Substitutions in a minibinder against MsrP

The target is the protein-methionine-sulfoxide reductase catalytic subunit MsrP.

Target sequence: MAEQADRILPGLPVFPRTENPVWPGLRVSGLVEKPTAFSLGDLKALPQTTVVADFRCEEGWVVPRQTWEGPRVAEVLRRVRVLPEARWIEAGAGDFTIALSVEEALQGDALLALRLNGEPLPPEHGGPCRLVVPGKACYTSVKWVDRLWLVADRPNEIGKAIALFRIGRETL

Starting binder sequence: SAEEGLIAAFNALYALHRMFLREQEKLFGASRRAANRHRRRSNRLLGVAIERFFDAVEAYEEARRQ

All structures and binding effects described here are computed predictions, and none is an experimental measurement.

What does p.Phe10Ile do in the binder's first helix, where Phe10 rests against target Phe15, Ile162 and Phe165? The substitution is predicted to be deleterious, so the starting design remains the baseline. The variant cannot be placed on the target with confidence. One possibility is that the shorter, beta-branched isoleucine fails to reach across this hydrophobic patch.

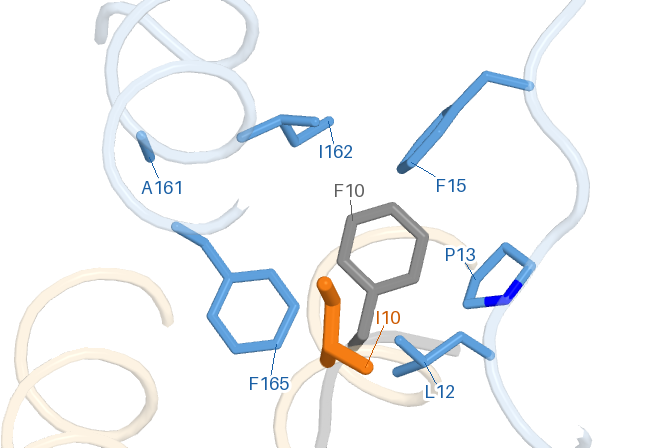
Binder p.Phe10Ile near target Phe15, Ile162 and Phe165, with the old side chain gray, the new one orange and target residues blue. Only one of the repeated predictions is pictured each time, with dashes for its possible hydrogen bonds; the description keeps to bonds found in a majority of the models.

How does p.Ile50Val fare in the second helix, where binder Ile50 lies against target Asn156? It is predicted to be neutral and is not kept. Valine only grazes target Asn156 and Ile158, which suggests that isoleucine's extra carbon contributes little here.

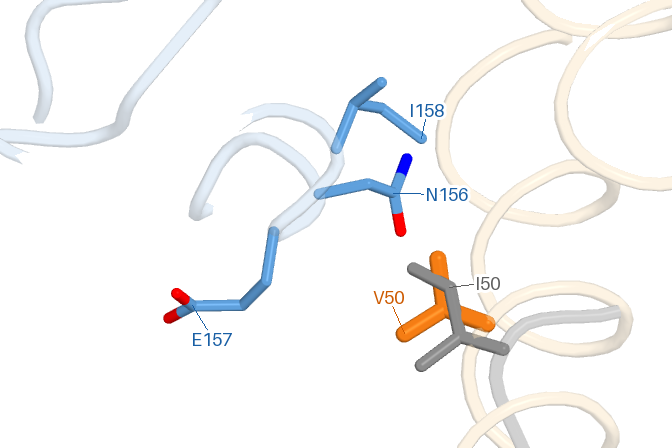
Binder p.Ile50Val beside target Asn156, Glu157 and Ile158.

What follows from p.Phe10Arg, which replaces the binder ring touching target Phe15, Ile162 and Phe165? The variant is a poorer predicted binder, and Phe10 stays. No reliable bound arrangement emerges. Arginine has length, but its charge is probably costly to bury among nonpolar side chains.

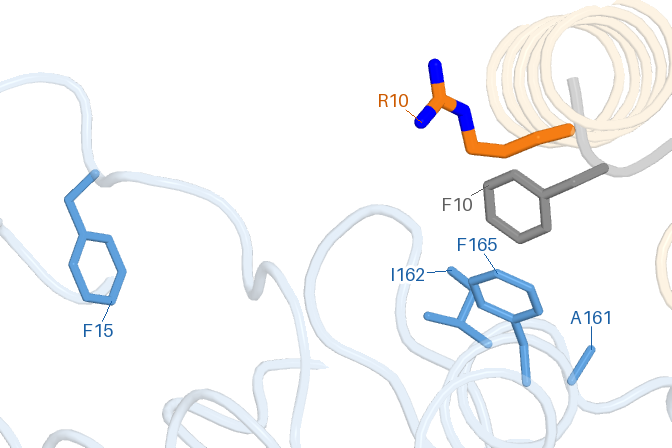
Binder p.Phe10Arg with target Phe15, Ala161, Ile162 and Phe165.

Binder Arg32, in the second helix, touches target Leu31 and Leu83 and forms a salt bridge with target Glu85. What is the effect of p.Arg32Tyr? Affinity is expected to stay about the same, and the baseline stands. Tyrosine retains both leucine contacts without the salt bridge, so that charge pair appears dispensable.

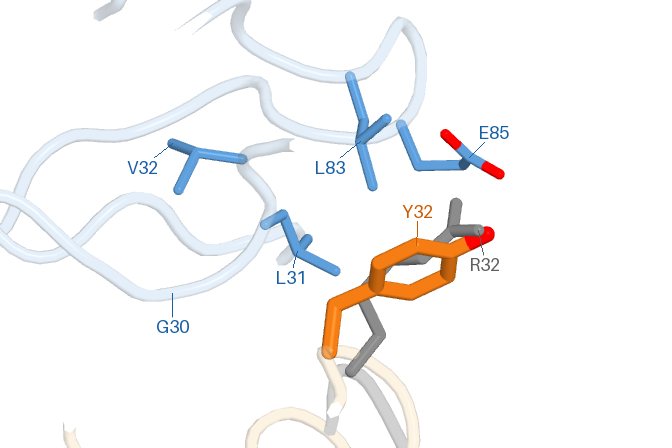
Binder p.Arg32Tyr among target Leu31, Leu83 and Glu85.

What happens with p.Ala35Ile, at a second-helix alanine that has no steady contact with the target? It is expected to enhance affinity greatly, and the variant becomes the baseline. Isoleucine settles against target Gly30 and Leu31 in a loop and Trp149 on a strand. The larger hydrophobic side chain likely fills space that alanine leaves empty. Elsewhere, binder Gln24 gains a hydrogen bond to target Glu90.

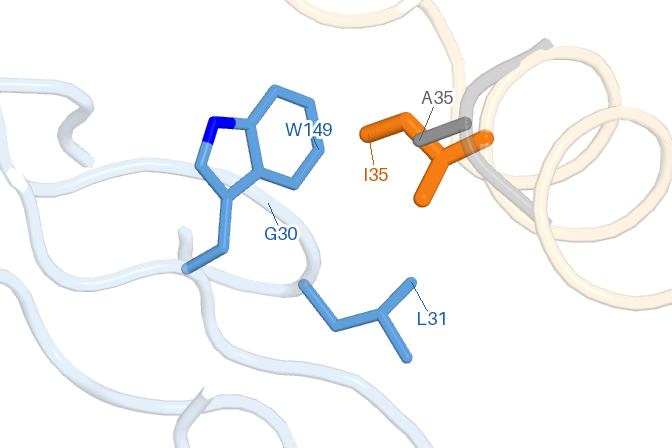
Binder p.Ala35Ile with target Gly30, Leu31 and Trp149.

How do p.Tyr14Val, p.Gln24Lys and p.Gly47His act together? Binder Tyr14 touches target Phe15 and hydrogen-bonds to Asp95, binder Gln24 bonds to target Glu90 and touches Trp149, and binder Gly47 just brushes target Asn156. The combination is predicted to be harmful and is dropped. Binder Lys24 forms a salt bridge with target Glu90 and still meets Trp149, but binder Val14 hardly reaches target Asp95, and binder His47 adds little contact. Lost packing at position 14 may be responsible, although the trial does not separate the three.

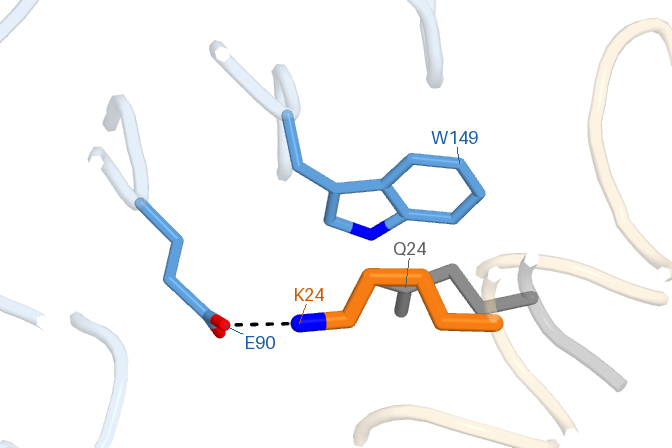
Binder p.Gln24Lys beside target Glu90 and Trp149.

In the second helix, binder Arg39 makes a salt bridge with target Glu90 and leans on target Val151. What does p.Arg39His bring? The result is a better predicted binder, and His39 is carried forward. Histidine gives up the salt bridge and lies against target Trp149, Val151, Asp153 and Pro155. One turn along, binder Asn43 gains contact with target Pro155 and a hydrogen bond to the backbone of target Asn156. A compact ring may fit this strand and loop more closely than arginine does.

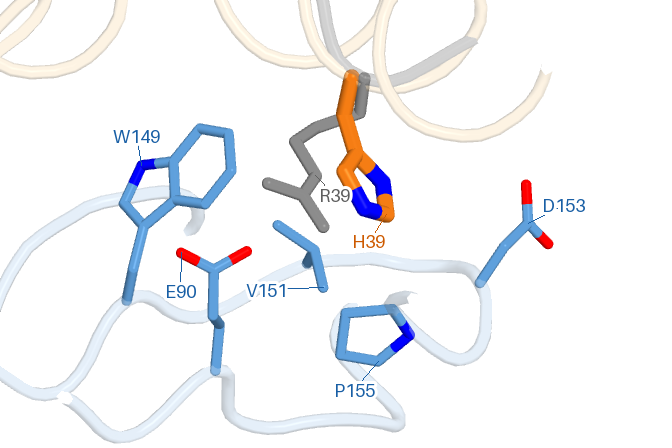
Binder p.Arg39His with target Glu90, Trp149, Val151, Asp153 and Pro155.

What comes of p.Val57Leu, late in the second helix, where binder Val57 currently lacks a steady partner? The change is predicted to be harmless but offers no advantage, so valine stays. Leucine reaches target Leu164, while binder Asn36 loses a hydrogen bond to target Glu85. The added hydrophobic contact may be too peripheral to matter.

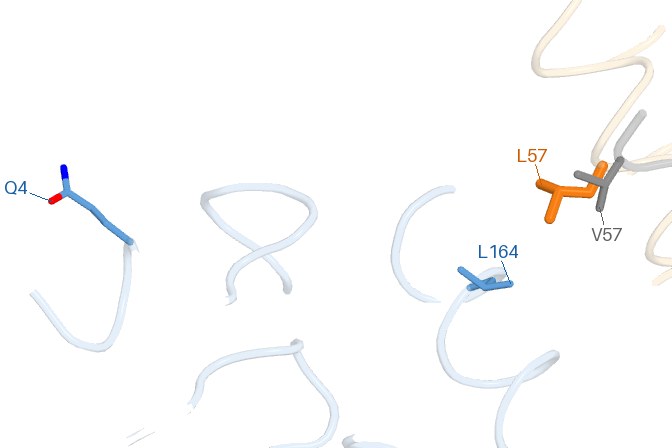
Binder p.Val57Leu near target Gln4 and Leu164.

How does the second helix respond to p.Gly47Ser, at a glycine that only skims target Asn156? Predicted affinity is essentially unchanged, and the baseline keeps glycine. Serine forms a hydrogen bond to target Asn156. That bond may simply replace those that both groups would otherwise make with water.

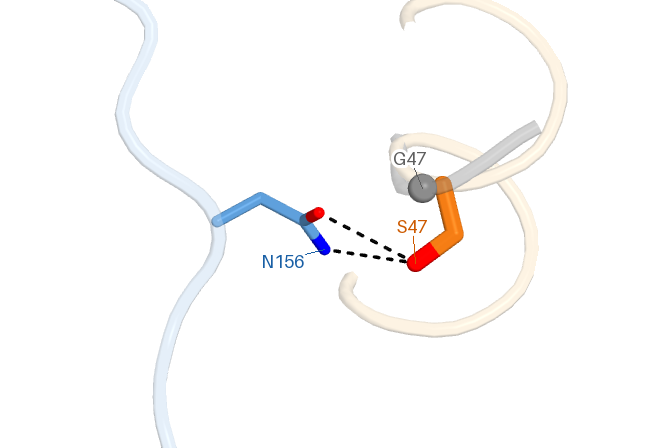
Binder p.Gly47Ser next to target Asn156.

Binder Arg18, in the first helix, lies against target Asp95. What does p.Arg18Val do? It is predicted to be neutral and is not adopted. Valine makes no lasting target contact, while binder Phe54 picks up target Ala161. The arginine's contact seems to contribute little overall, despite the opposite charges.

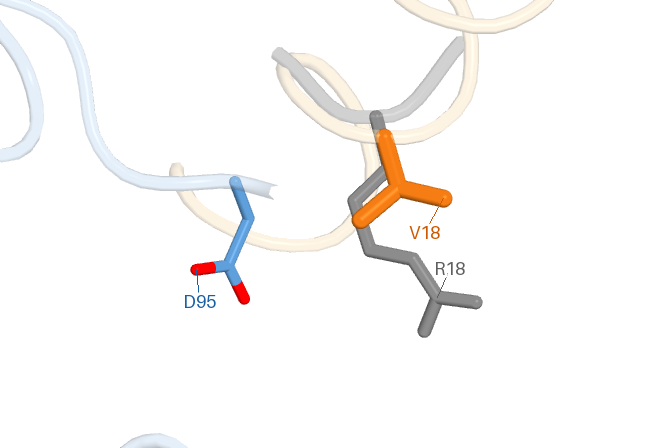
Binder p.Arg18Val next to target Asp95.

What is the effect of p.Ile50Met, at the binder isoleucine resting on target Asn156? This substitution is predicted to be beneficial and joins the baseline. Methionine keeps that contact and also reaches Ile158 on the adjoining target helix. Since valine and isoleucine perform alike here, the gain plausibly comes from a longer, flexible chain that extends to nonpolar surface.

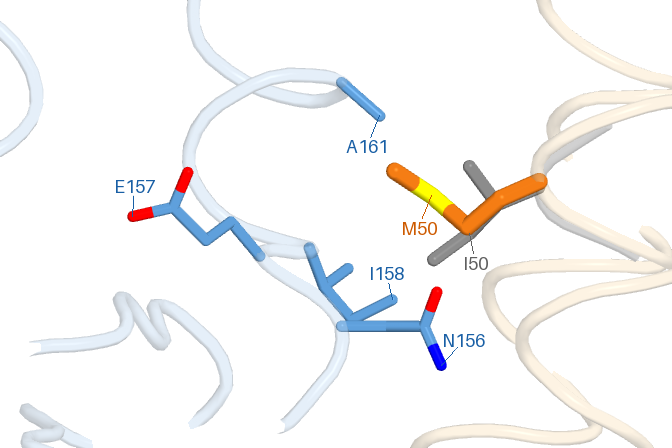
Binder p.Ile50Met with target Asn156, Glu157, Ile158 and Ala161.

What happens when p.His17Lys, p.His39Tyr and p.Met50Ile are combined? Binder His17 hydrogen-bonds to the backbone of target Asp95 and touches target Thr97 and Ile158. Binder His39 meets target Trp149, Val151, Asp153 and Pro155, and binder Met50 meets target Asn156 and Ile158. The set is expected to reduce affinity and is discarded. Lysine trades the backbone bond for a salt bridge with target Glu90, tyrosine keeps histidine's partners and bonds to the backbone of target Asp153, and isoleucine loses target Ile158. Undoing the previous trial probably explains some of the decline, while the other two effects remain unresolved.

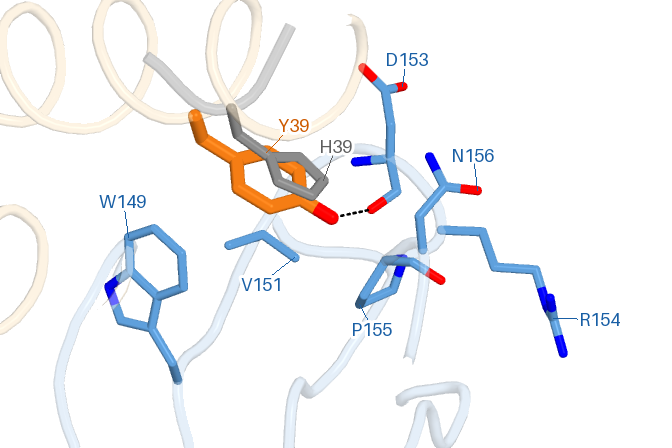
Binder p.His39Tyr with target Trp149, Val151, Asp153 and Pro155.

How does the binder fare with p.Tyr14Ile, p.His17Gln and p.Arg32Ser? Its Tyr14 touches target Pro13 and Phe15 and bonds to Asp95, its His17 engages target Asp95, Thr97 and Ile158, and its Arg32 touches target Leu83 and pairs with Glu85. Together the substitutions are predicted to be helpful, and all three enter the baseline. Isoleucine contacts target Asp95 and Ile162. Glutamine preserves the bond to the backbone of target Asp95 and adds one to Thr97, while serine makes only glancing contacts. The new packing and hydrogen bond may both help, but no single substitution can take the credit.

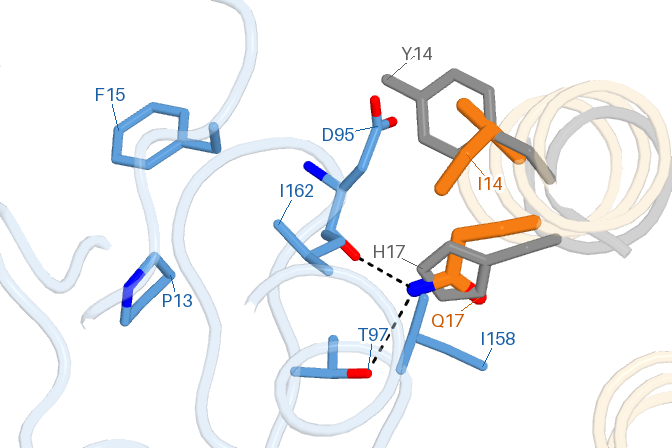
Binder p.His17Gln and p.Tyr14Ile with target Pro13, Phe15, Asp95, Thr97, Ile158 and Ile162.

Binder Phe54, in the second helix, sits against Lys160 and Leu164 of the target helix. What follows from p.Phe54Ile? The variant is neither a better nor a poorer predicted binder, and Phe54 stays. Isoleucine scarcely reaches target Leu164, but binder Phe53 now touches that residue and may compensate.

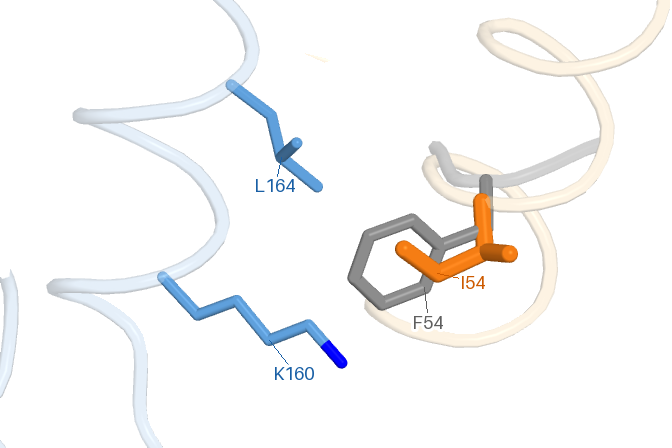
Binder p.Phe54Ile beside target Lys160 and Leu164.

What does p.Asn43Thr do, given that binder Asn43 touches target Pro155 and hydrogen-bonds to target Arg154 and Asn156? It is expected to leave affinity much as it is, so the baseline holds. Of those interactions, threonine retains only the bond from its own backbone to target Asn156. New contacts may offset the loss: binder His38 meets target Trp149, binder His39 bonds to the backbone of target Asp153, and binder Leu46 meets target Asn156.

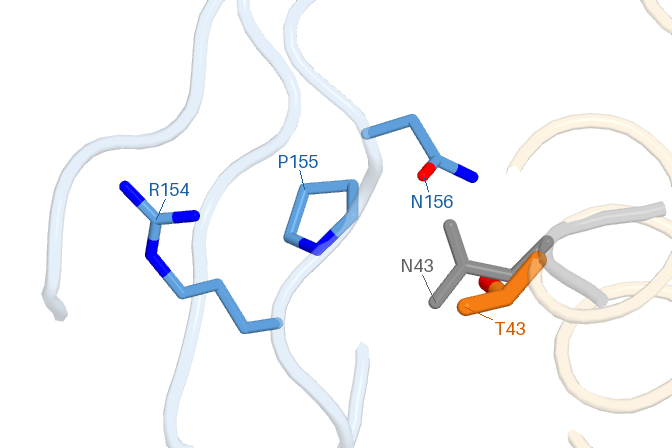
Binder p.Asn43Thr with target Arg154, Pro155 and Asn156.

What is the joint effect of p.Phe10Tyr, p.Phe53Leu and p.Phe54Tyr? Binder Phe10 now touches target Ile162 and Phe165, binder Phe53 touches target Ala161 and Phe165, and binder Phe54 touches target Lys160 and Leu164. The trio is predicted to be neutral and is not retained. Binder Tyr10 keeps its partners and adds target Phe15, binder Leu53 holds only target Ala161, and binder Tyr54 makes only faint contacts. Gains and losses may cancel, or each may be small.

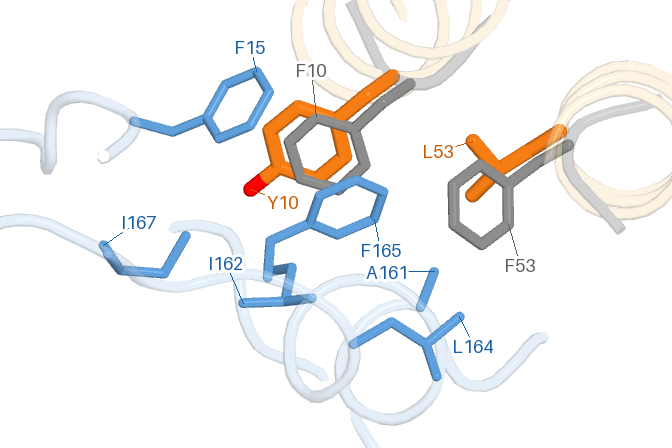
Binder p.Phe10Tyr and p.Phe53Leu with target Phe15, Ala161, Ile162, Leu164 and Phe165.

How does p.Asn36Val fare, at a second-helix asparagine that lightly brushes target Leu31 and Ala152? No real change in affinity is predicted, and the binder keeps Asn36. Valine rests more fully on target Leu31. Binder Ile35 already covers part of that leucine, perhaps leaving little to gain.

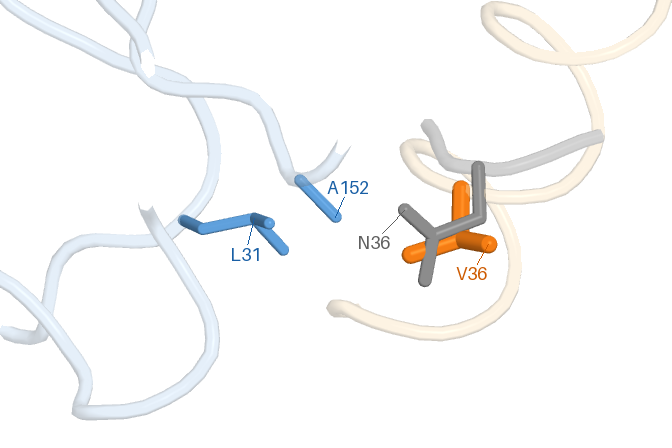
Binder p.Asn36Val near target Leu31 and Ala152.

What happens with p.Phe10Met, which replaces the binder ring lying on target Ile162 and Phe165? It is predicted to be harmless, though without benefit, and the baseline is unchanged. Methionine touches target Ala161 and Phe165. Set beside isoleucine and arginine, this suggests that the site needs reach and an uncharged side chain more than a ring, although those trials use an earlier baseline.

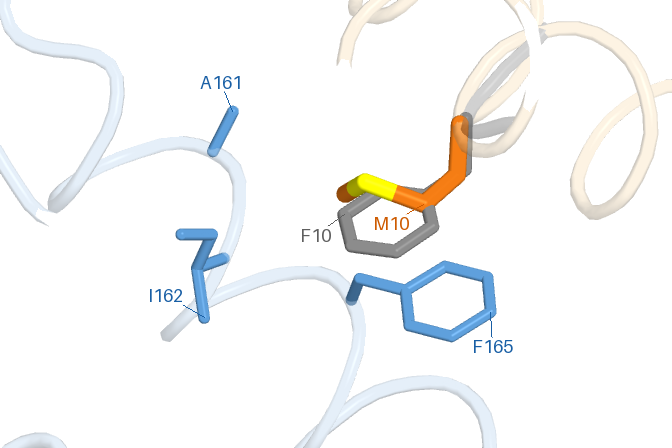
Binder p.Phe10Met with target Ala161, Ile162 and Phe165.

The best design overall carries p.Tyr14Ile, p.His17Gln, p.Arg32Ser, p.Ala35Ile, p.Arg39His and p.Ile50Met. It is a far better predicted binder than the starting design, and its interface is modelled with confidence.

Final binder sequence: SAEEGLIAAFNALIALQRMFLREQEKLFGASSRAINRHHRRSNRLLGVAMERFFDAVEAYEEARRQ

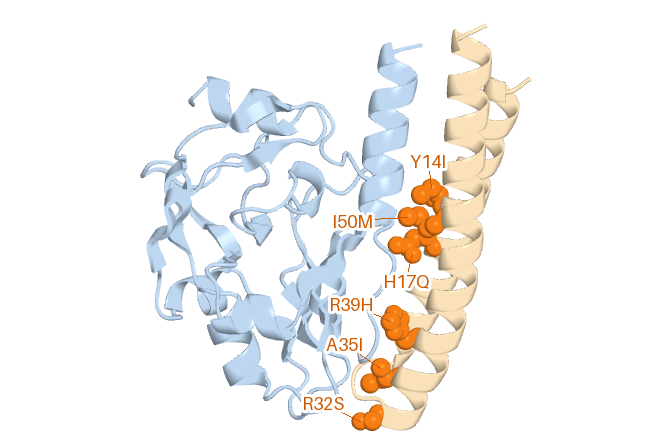
The whole final complex, with the target pale blue, the binder pale orange and side chains that differ from the start shown as orange spheres.

The predictions favor a binder whose second helix fits closely against MsrP. The largest predicted gain comes from hydrophobic isoleucine at binder position 35, against target Gly30, Leu31 and Trp149. Also favored are a compact histidine at position 39, facing target Trp149, Val151, Asp153 and Pro155, and a long, flexible methionine at position 50, reaching target Ile158.

On the first helix, the predictions favor a large, uncharged side chain at position 10, such as phenylalanine or methionine, beside target Phe165. Hydrophobic isoleucine at 14 and hydrogen-bonding glutamine at 17, both near target Asp95, are supported only as a group with serine at 32. Binder positions 18, 32, 36, 43, 47, 54 and 57 tolerate the single substitutions tried.

The predictions argue against isoleucine or arginine at position 10 and against shortening the side chains at 35 or 50. They also give little reason to pursue a salt bridge or a lone hydrogen bond at the expense of close packing.